Client: A tyrosine stands out near the C-terminus of my target, PTS lactose transporter subunit IIA, in a largely helical site.

The target sequence is: MEQINKEELALISMNVILHAGNARDYVFQAVDKASNGDFNQADELMKKADDEIVIAHKVQTNTLQQEAEGIEIPYSPLFGHAQDTLMTVKSEMNIMREIIKLYKKI

The starting minibinder, 70 residues long, is: MSLLEMFEEAGKKLVEAAEKGDIETVEEVLEEIREIIEENEGESPEIMLHFKRLAAVAKDIEALDRKKAQ

The predicted pose of the binder on its target:
Amino acid sequence: MEQINKEELALISMNVILHAGNARDYVFQAVDKASNGDFNQADELMKKADDEIVIAHKVQTNTLQQEAEGIEIPYSPLFGHAQDTLMTVKSEMNIMREIIKLYKKI
Amino acid sequence: MSLLEMFEEAGKKLVEAAEKGDIETVEEVLEEIREIIEENEGESPEIMLHFKRLAAVAKDIEALDRKKAQ
Repeated sequence: MEQINKEELALISMNVILHAGNARDYVFQAVDKASNGDFNQADELMKKADDEIVIAHKVQTNTLQQEAEGIEIPYSPLFGHAQDTLMTVKSEMNIMREIIKLYKKI
Repeated sequence: MSLLEMFEEAGKKLVEAAEKGDIETVEEVLEEIREIIEENEGESPEIMLHFKRLAAVAKDIEALDRKKAQ
């Protein structure tokens, strides 16, 4: 059975976690800027968060595409954590985009 | 319901209430967030920071509504 190397999967997982974490930090900073009326900076930070999510999503998608092509992904709690982290950050970003829009109106 | 699902629901409810000027619902969401934070103290600290941020937003909305009433 063809299988992704466990060490490679760990590196993939840490890469996803790193970029999702960077996005989370940018989102947190963006909302802080918006709460102070610094909307240009908030928008710039959200663009940086978006760029980080694109990277993380590409890494995850490439891995899952290999599974769809018949390559087995071994059991990895770290990879599961990476997937959960990315999903969580994407949801946080969606909510916080709406919060920033709200600050612009009030 | 998972913490992520609770976060998503609270956030959507807060935005919707704020857009309608429904300050009573904003206050209800704030209290719900406070209960979640209290019940989950010490768990999943990263998502708790985002719950705390959402609570701060709710307080900002409430404060700004008072200024409009002046």

How do the two meet?

Consultant: Every structure and outcome we discuss is computed, and none is measured. That tyrosine is target Y103, which hydrogen-bonds to binder D60 in helix 3. The same binder helix lays L54, V57, I61 and L64 along target I99, L102, Y103 and I106, while its earlier turns meet target R24, F28 and E92. Binder helix 1 runs along the target from T88 to K105.

Client: What does V15F do in binder helix 1?

Consultant: It comes out far behind the start in the prediction. Binder V15 rests against target E98, whereas the phenylalanine design has no reliable placement on the target. The ring may be too large for this spot.

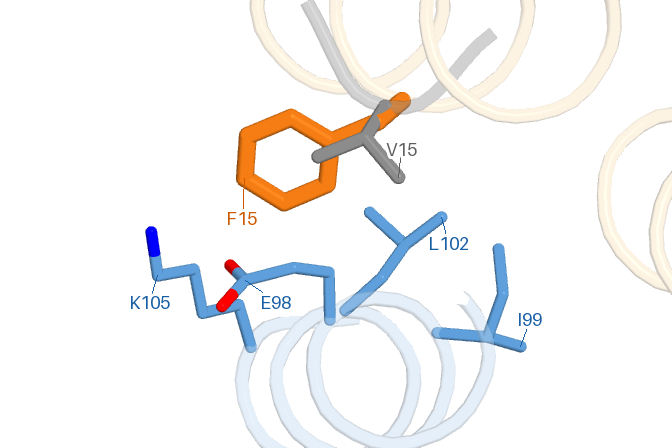
Binder V15F near target E98, I99, L102 and K105, with the old side chain gray, the new one orange and target residues blue. The close-ups each come from a single predicted structure, whose polar contacts are dashed; a bond that most other predictions lack is treated as absent in the text.

Client: And D60A, in helix 3?

Consultant: The modelled interface deteriorates sharply. Binder D60 both touches and hydrogen-bonds to target Y103, and with alanine no dependable complex emerges. Losing the carboxylate that can pair with the tyrosine hydroxyl is a plausible cause.

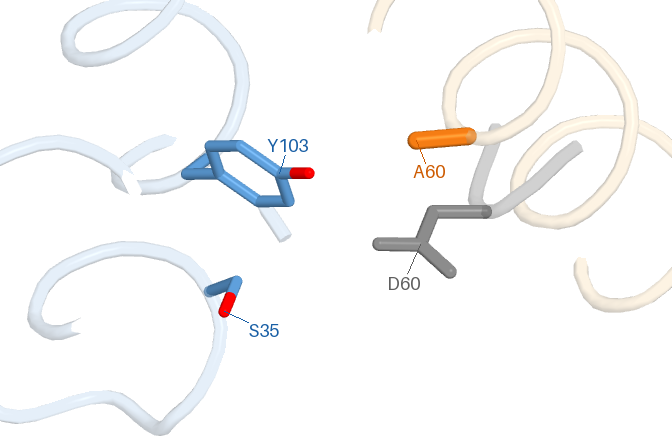
Binder D60A beside target S35 and Y103.

Client: What about E8F together with I47K?

Consultant: That design is far inferior by the score. Binder E8, in helix 1, hydrogen-bonds to target S91, and I47, in helix 3, only grazes target E92. A phenylalanine side chain cannot make that bond, but the new binding geometry is uncertain and neither mutation can be blamed alone.

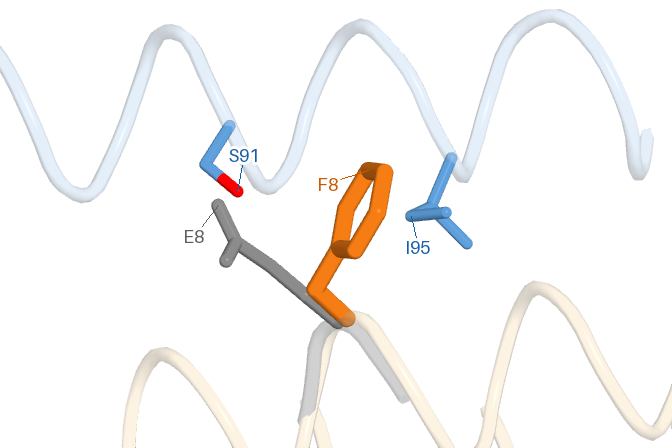
Binder E8F with target S91 and I95.

Client: How does D60V fare?

Consultant: It is predicted to impair binding severely, so the start remains the incumbent. As with alanine, the binder finds no convincing position. Valine is closer to aspartate in size but cannot hydrogen-bond to target Y103, which suggests that bulk is no substitute for the polar group.

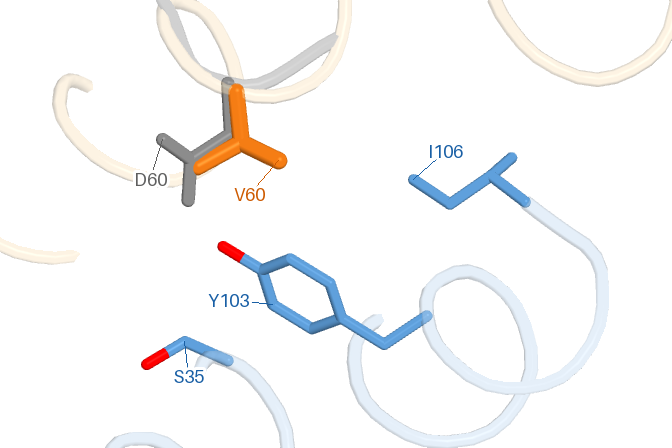
Binder D60V laid onto the earlier design's pose, with target S35, Y103 and I106.

Client: What happens next door, with I61V?

Consultant: It comes out ahead in the prediction and becomes the incumbent. Binder I61 sits against target L102, while valine, one carbon smaller, just brushes L102 and I106. These lighter contacts do not explain the gain.

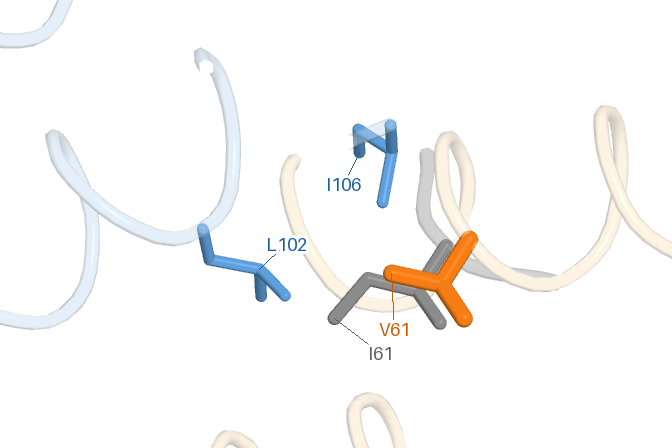
Binder I61V near target L102 and I106.

Client: With V61 carried forward, what does F7I do?

Consultant: The modelled interface deteriorates greatly. From helix 1, binder F7 spans target E92, I95 and M96, but isoleucine only skims S91 and I95. Binder L4 also loses target S91, and binder H50 loses target F28. In this design, the ring may help support the surrounding contacts.

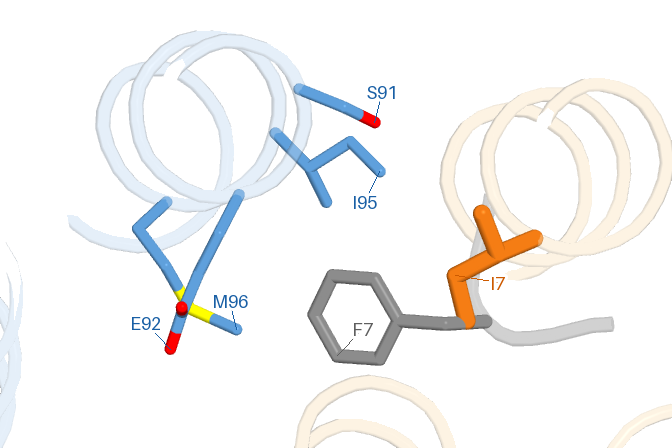
Binder F7I among target S91, E92, I95 and M96.

Client: And H50A, in helix 3?

Consultant: It is superior by the score and joins V61 in the incumbent. Binder H50 lies against target F28, E92 and M96, and alanine keeps only E92. Binder R53 gains contact with target F28, while binder L4 and F7 lose target T88 and M96, respectively. Perhaps a small side chain lets the helix settle more comfortably.

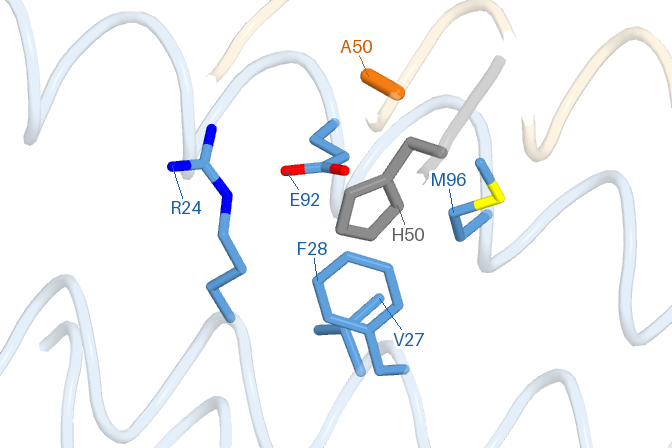
Binder H50A with target R24, F28, E92 and M96.

Client: What comes of combining K12R and L64K?

Consultant: The pair is predicted to improve binding greatly, and both mutations are carried forward. In helix 1, binder R12 lies against target I95, which lysine hardly reaches. In helix 3, binder L64's contact with target I106 gives way to K64 resting on target Y103 and hydrogen-bonding to the S35 backbone. Binder E8 also gains target I95, and binder V61 gains target Y103. Lysine seems suited here, with a hydrocarbon stem for the ring and an amine for a backbone carbonyl, but the credit cannot be divided between the mutations.

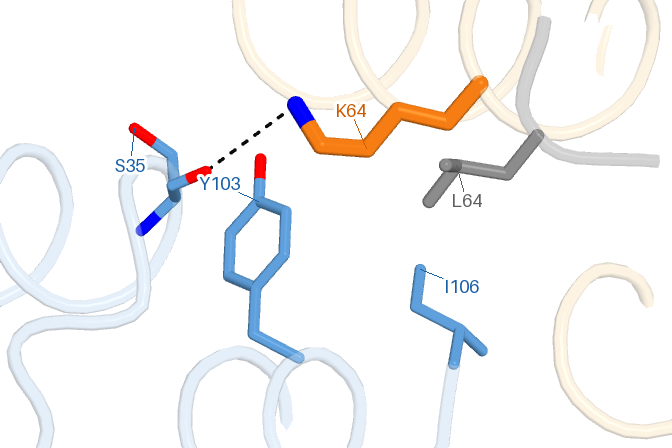
Binder L64K beside target S35, Y103 and I106.

Client: Suppose histidine returns on this background, as A50H?

Consultant: That design falls far behind in the prediction. Histidine keeps alanine's contact with target E92 and adds a hydrogen bond to it. However, target R24 loses its backbone hydrogen bond with binder E46 and its contact with binder L49, and binder V61 leaves target Y103. A new bond apparently cannot pay for disturbing the wider fit.

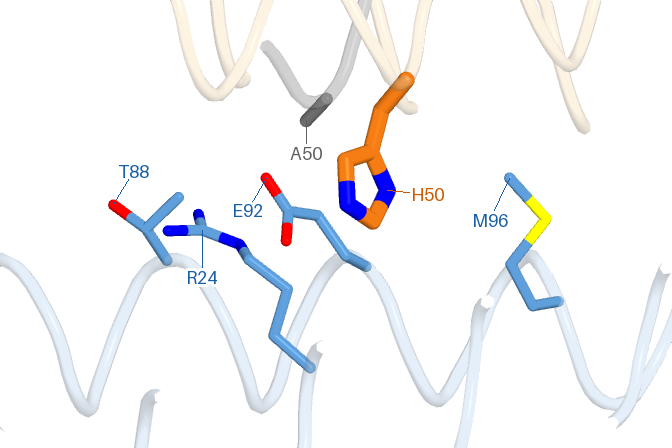
Binder A50H among target R24, T88, E92 and M96.

Client: What about its neighbor, with L49I?

Consultant: It is about level by the score, and the incumbent keeps L49. Both isomers lie against target R24 and F28, so this patch seems to accept either branching pattern in a hydrophobic side chain of that size.

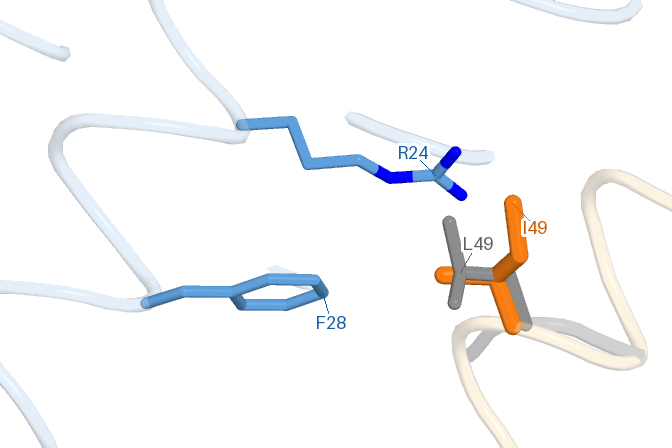
Binder L49I beside target R24 and F28.

Client: How does F7T compare?

Consultant: Predicted binding is essentially unchanged, and F7 stays. The ring contacts target E92 and I95, whereas threonine scarcely reaches I95. Binder L54 picks up target M96, and binder V61 loses target Y103. The ring therefore looks dispensable in this incumbent. F7I belongs to an earlier background, so the contrast could reflect either the side chain or its surroundings.

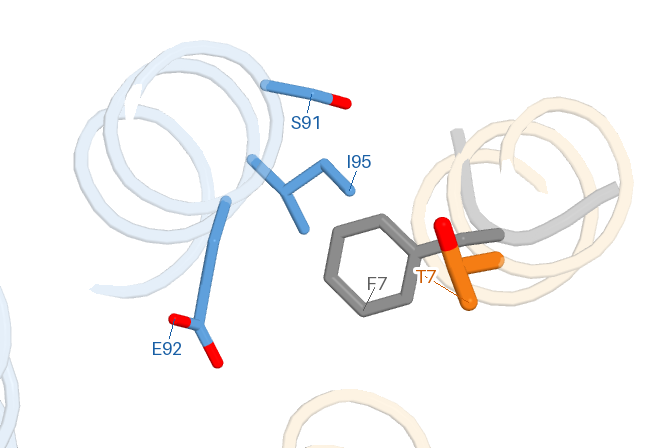
Binder F7T with target S91, E92 and I95.

Client: And A50R?

Consultant: It is markedly inferior by the score. Where alanine simply touches target E92, arginine forms a salt bridge with it and reaches target T88 and R24, bringing two positive charges together. The same contacts of binder E46, L49 and V61 disappear as with histidine. That shared pattern points to bulk as the problem, with repulsion possibly adding to it.

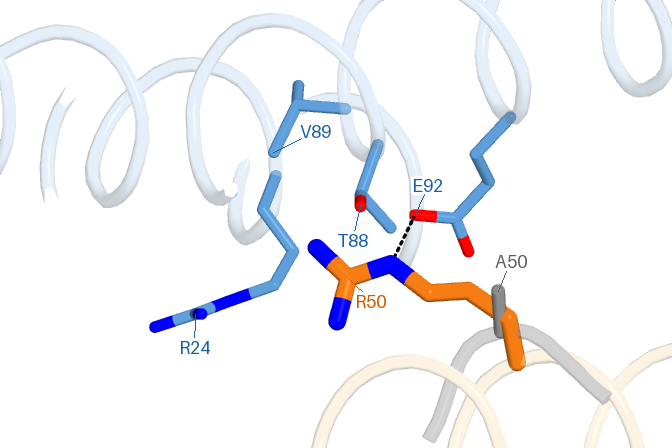
Binder A50R among target R24, T88, V89 and E92.

Client: What do L49V and L54K do together in helix 3?

Consultant: They are predicted to impair binding heavily. In the incumbent, binder L49 meets target R24 and F28, and binder L54 lightly touches target I95 and M96. The variant cannot be placed with any certainty. A charge facing those nonpolar residues could be costly, though shortening residue 49 may matter too.

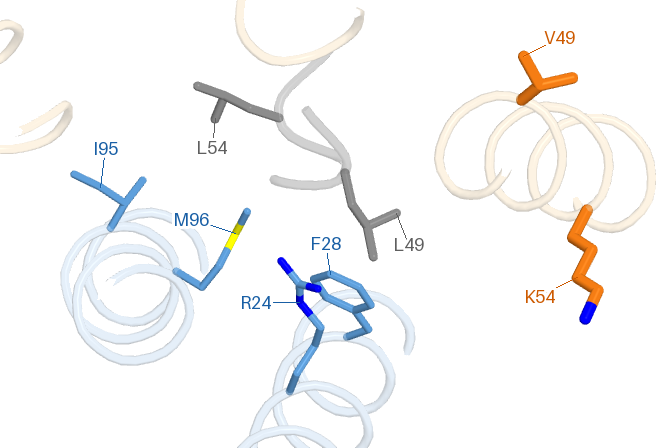
Binder L54K and L49V laid onto the earlier design's pose, with target R24, F28, I95 and M96.

Client: What about F7A with L49K?

Consultant: The modelled interface deteriorates substantially. Binder A7 gives up target E92 and keeps only a glancing contact with I95. Binder K49 loses target F28 and puts its positive charge beside target R24. Elsewhere, binder L54 gains target M96 and binder V61 loses target Y103. Since F7T is tolerated with those same shifts, I suspect the lysine, although no design isolates it.

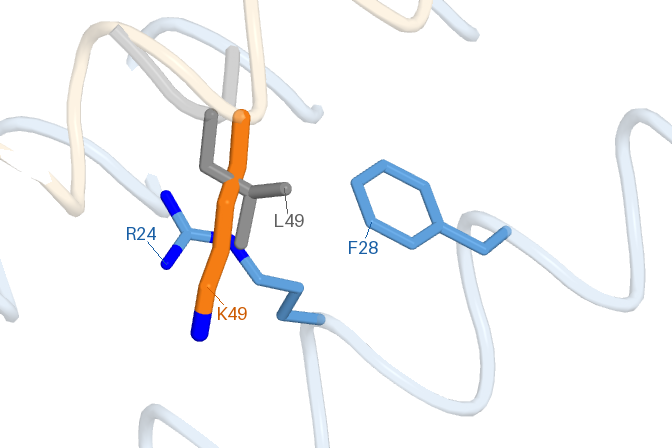
Binder L49K near target R24 and F28.

Client: Further along helix 3, how does V57M do?

Consultant: It comes out behind by a wide margin in the prediction. Methionine keeps valine's contact with target I99 and extends to V31, while binder V61 and K64 gain target L102 and I106, respectively. Yet target R24 loses the backbone hydrogen bond with binder E46 and the contact with binder L49. The longer side chain may lever that end of the helix away.

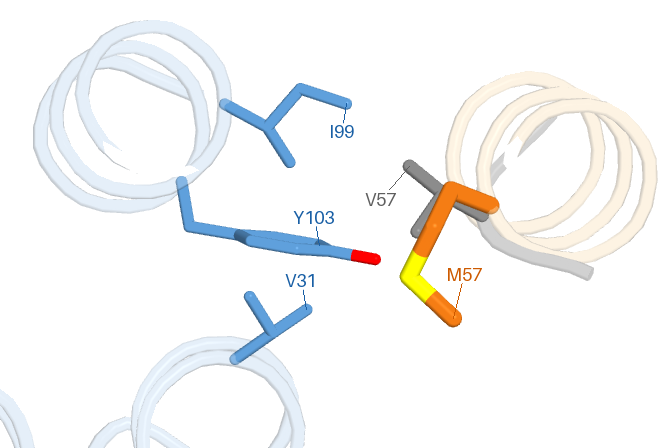
Binder V57M with target V31, I99 and Y103.

Client: And L54F?

Consultant: It is inferior by the score, though the drop is less severe. Phenylalanine presses against target I95 and M96, which leucine only brushes. Binder V61 gains target L102, but binder E8 loses target I95. The ring may compete with helix 1 for room around that isoleucine.

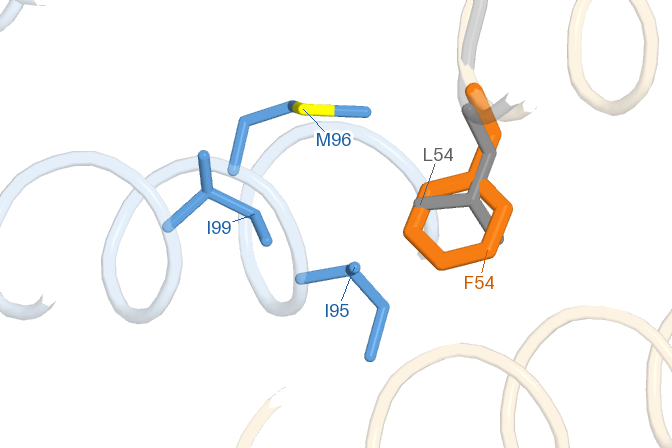
Binder L54F beside target I95, M96 and I99.

Client: What is the result of G11M plus D60S?

Consultant: Together they are predicted to impair binding greatly, and no trustworthy complex results. Binder G11, in helix 1, just reaches target I95, so methionine might crowd it. Serine at 60 is shorter than aspartate and uncharged, and may not hold target Y103. That fits the other D60 mutations, but either change could be responsible.

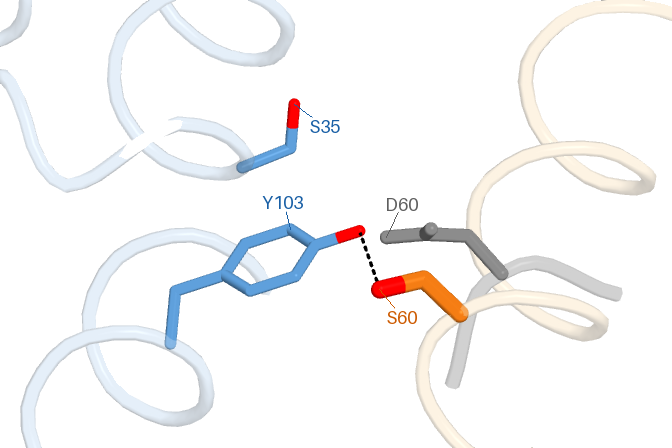
Binder D60S near target S35 and Y103.

Client: How about F7I paired with R53T?

Consultant: That design is much inferior by the score. Binder I7 keeps target I95 but not E92. In helix 3, binder R53 makes a salt bridge with target D32 and a hydrogen bond to the F28 backbone. Threonine makes neither, although it touches target F28, V31 and M96. Other contacts rearrange, with binder E46 losing its backbone bond to target R24 and binder V61 leaving target Y103. The arginine's missing polar links are a plausible cause, but F7I may contribute.

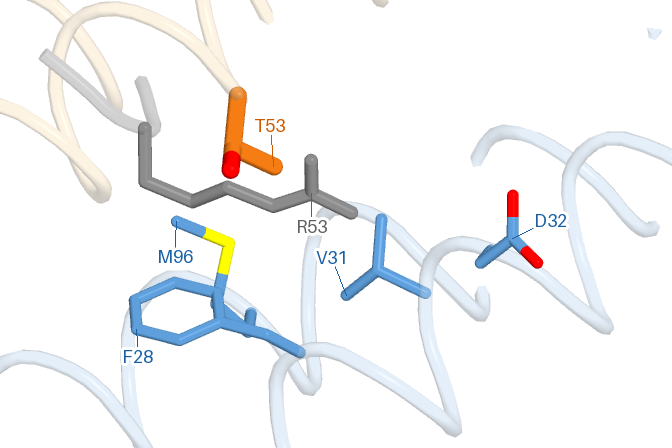
Binder R53T among target F28, V31, D32 and M96.

Client: What does E46Y do, early in helix 3?

Consultant: It roughly ties with the incumbent in the prediction, so E46 stays. Tyrosine retains the backbone hydrogen bond with target R24. It trades glutamate's salt bridge to R24 and contact with target H81 for packing against target R24, T85, T88 and V89. The broader contact may offset the lost charge pair.

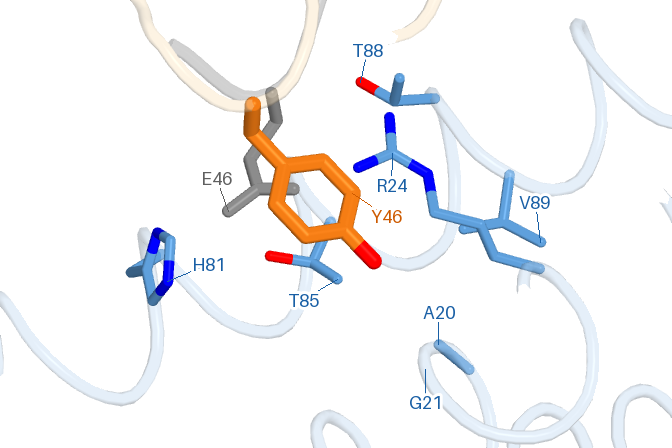
Binder E46Y with target R24, H81, T85, T88 and V89.

Client: Which design ranks highest overall?

Consultant: The one carrying K12R, H50A, I61V and L64K. It comes out far ahead of the start in the prediction, and its interface is modelled with confidence.

Its sequence is: MSLLEMFEEAGRKLVEAAEKGDIETVEEVLEEIREIIEENEGESPEIMLAFKRLAAVAKDVEAKDRKKAQ

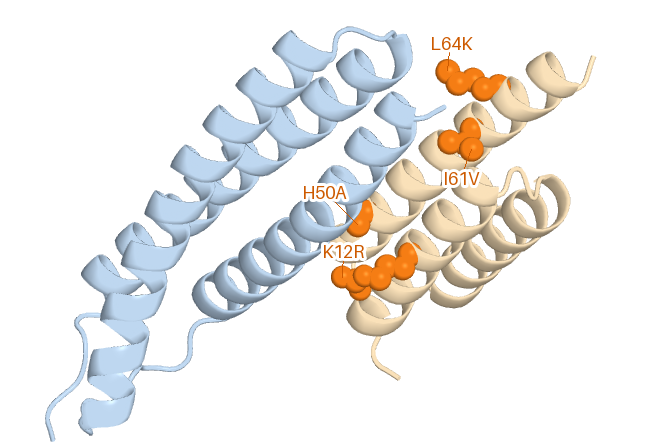
The whole final complex, with the target pale blue, the binder pale orange and side chains that differ from the start as orange spheres.

Client: So what does this target want from a binder?

Consultant: The predictions favor two helices covering target I95, M96, I99 and L102, with polar links around that nonpolar patch. The clearest preference is aspartate at binder 60, bonded to target Y103 and flanked by V61 and K64. Lysine at 64 and arginine at 12 are supported as a pair. Binder R53 reaching target D32, binder E8 bonding to target S91, and leucine or isoleucine at binder 49 also look worth keeping, though the evidence against replacing them comes from paired mutations.

The predictions also favor compact side chains on the binder: alanine at 50, valine at 15, 57 and 61, and leucine over phenylalanine at 54. On the final background, position 7 accepts threonine and position 46 accepts tyrosine. They argue against removing the carboxylate at 60, adding bulk at 15, 50 or 57, and probably placing positive charge beside target R24. An extra local bond or contact is not enough if the rest of the helix loses its fit.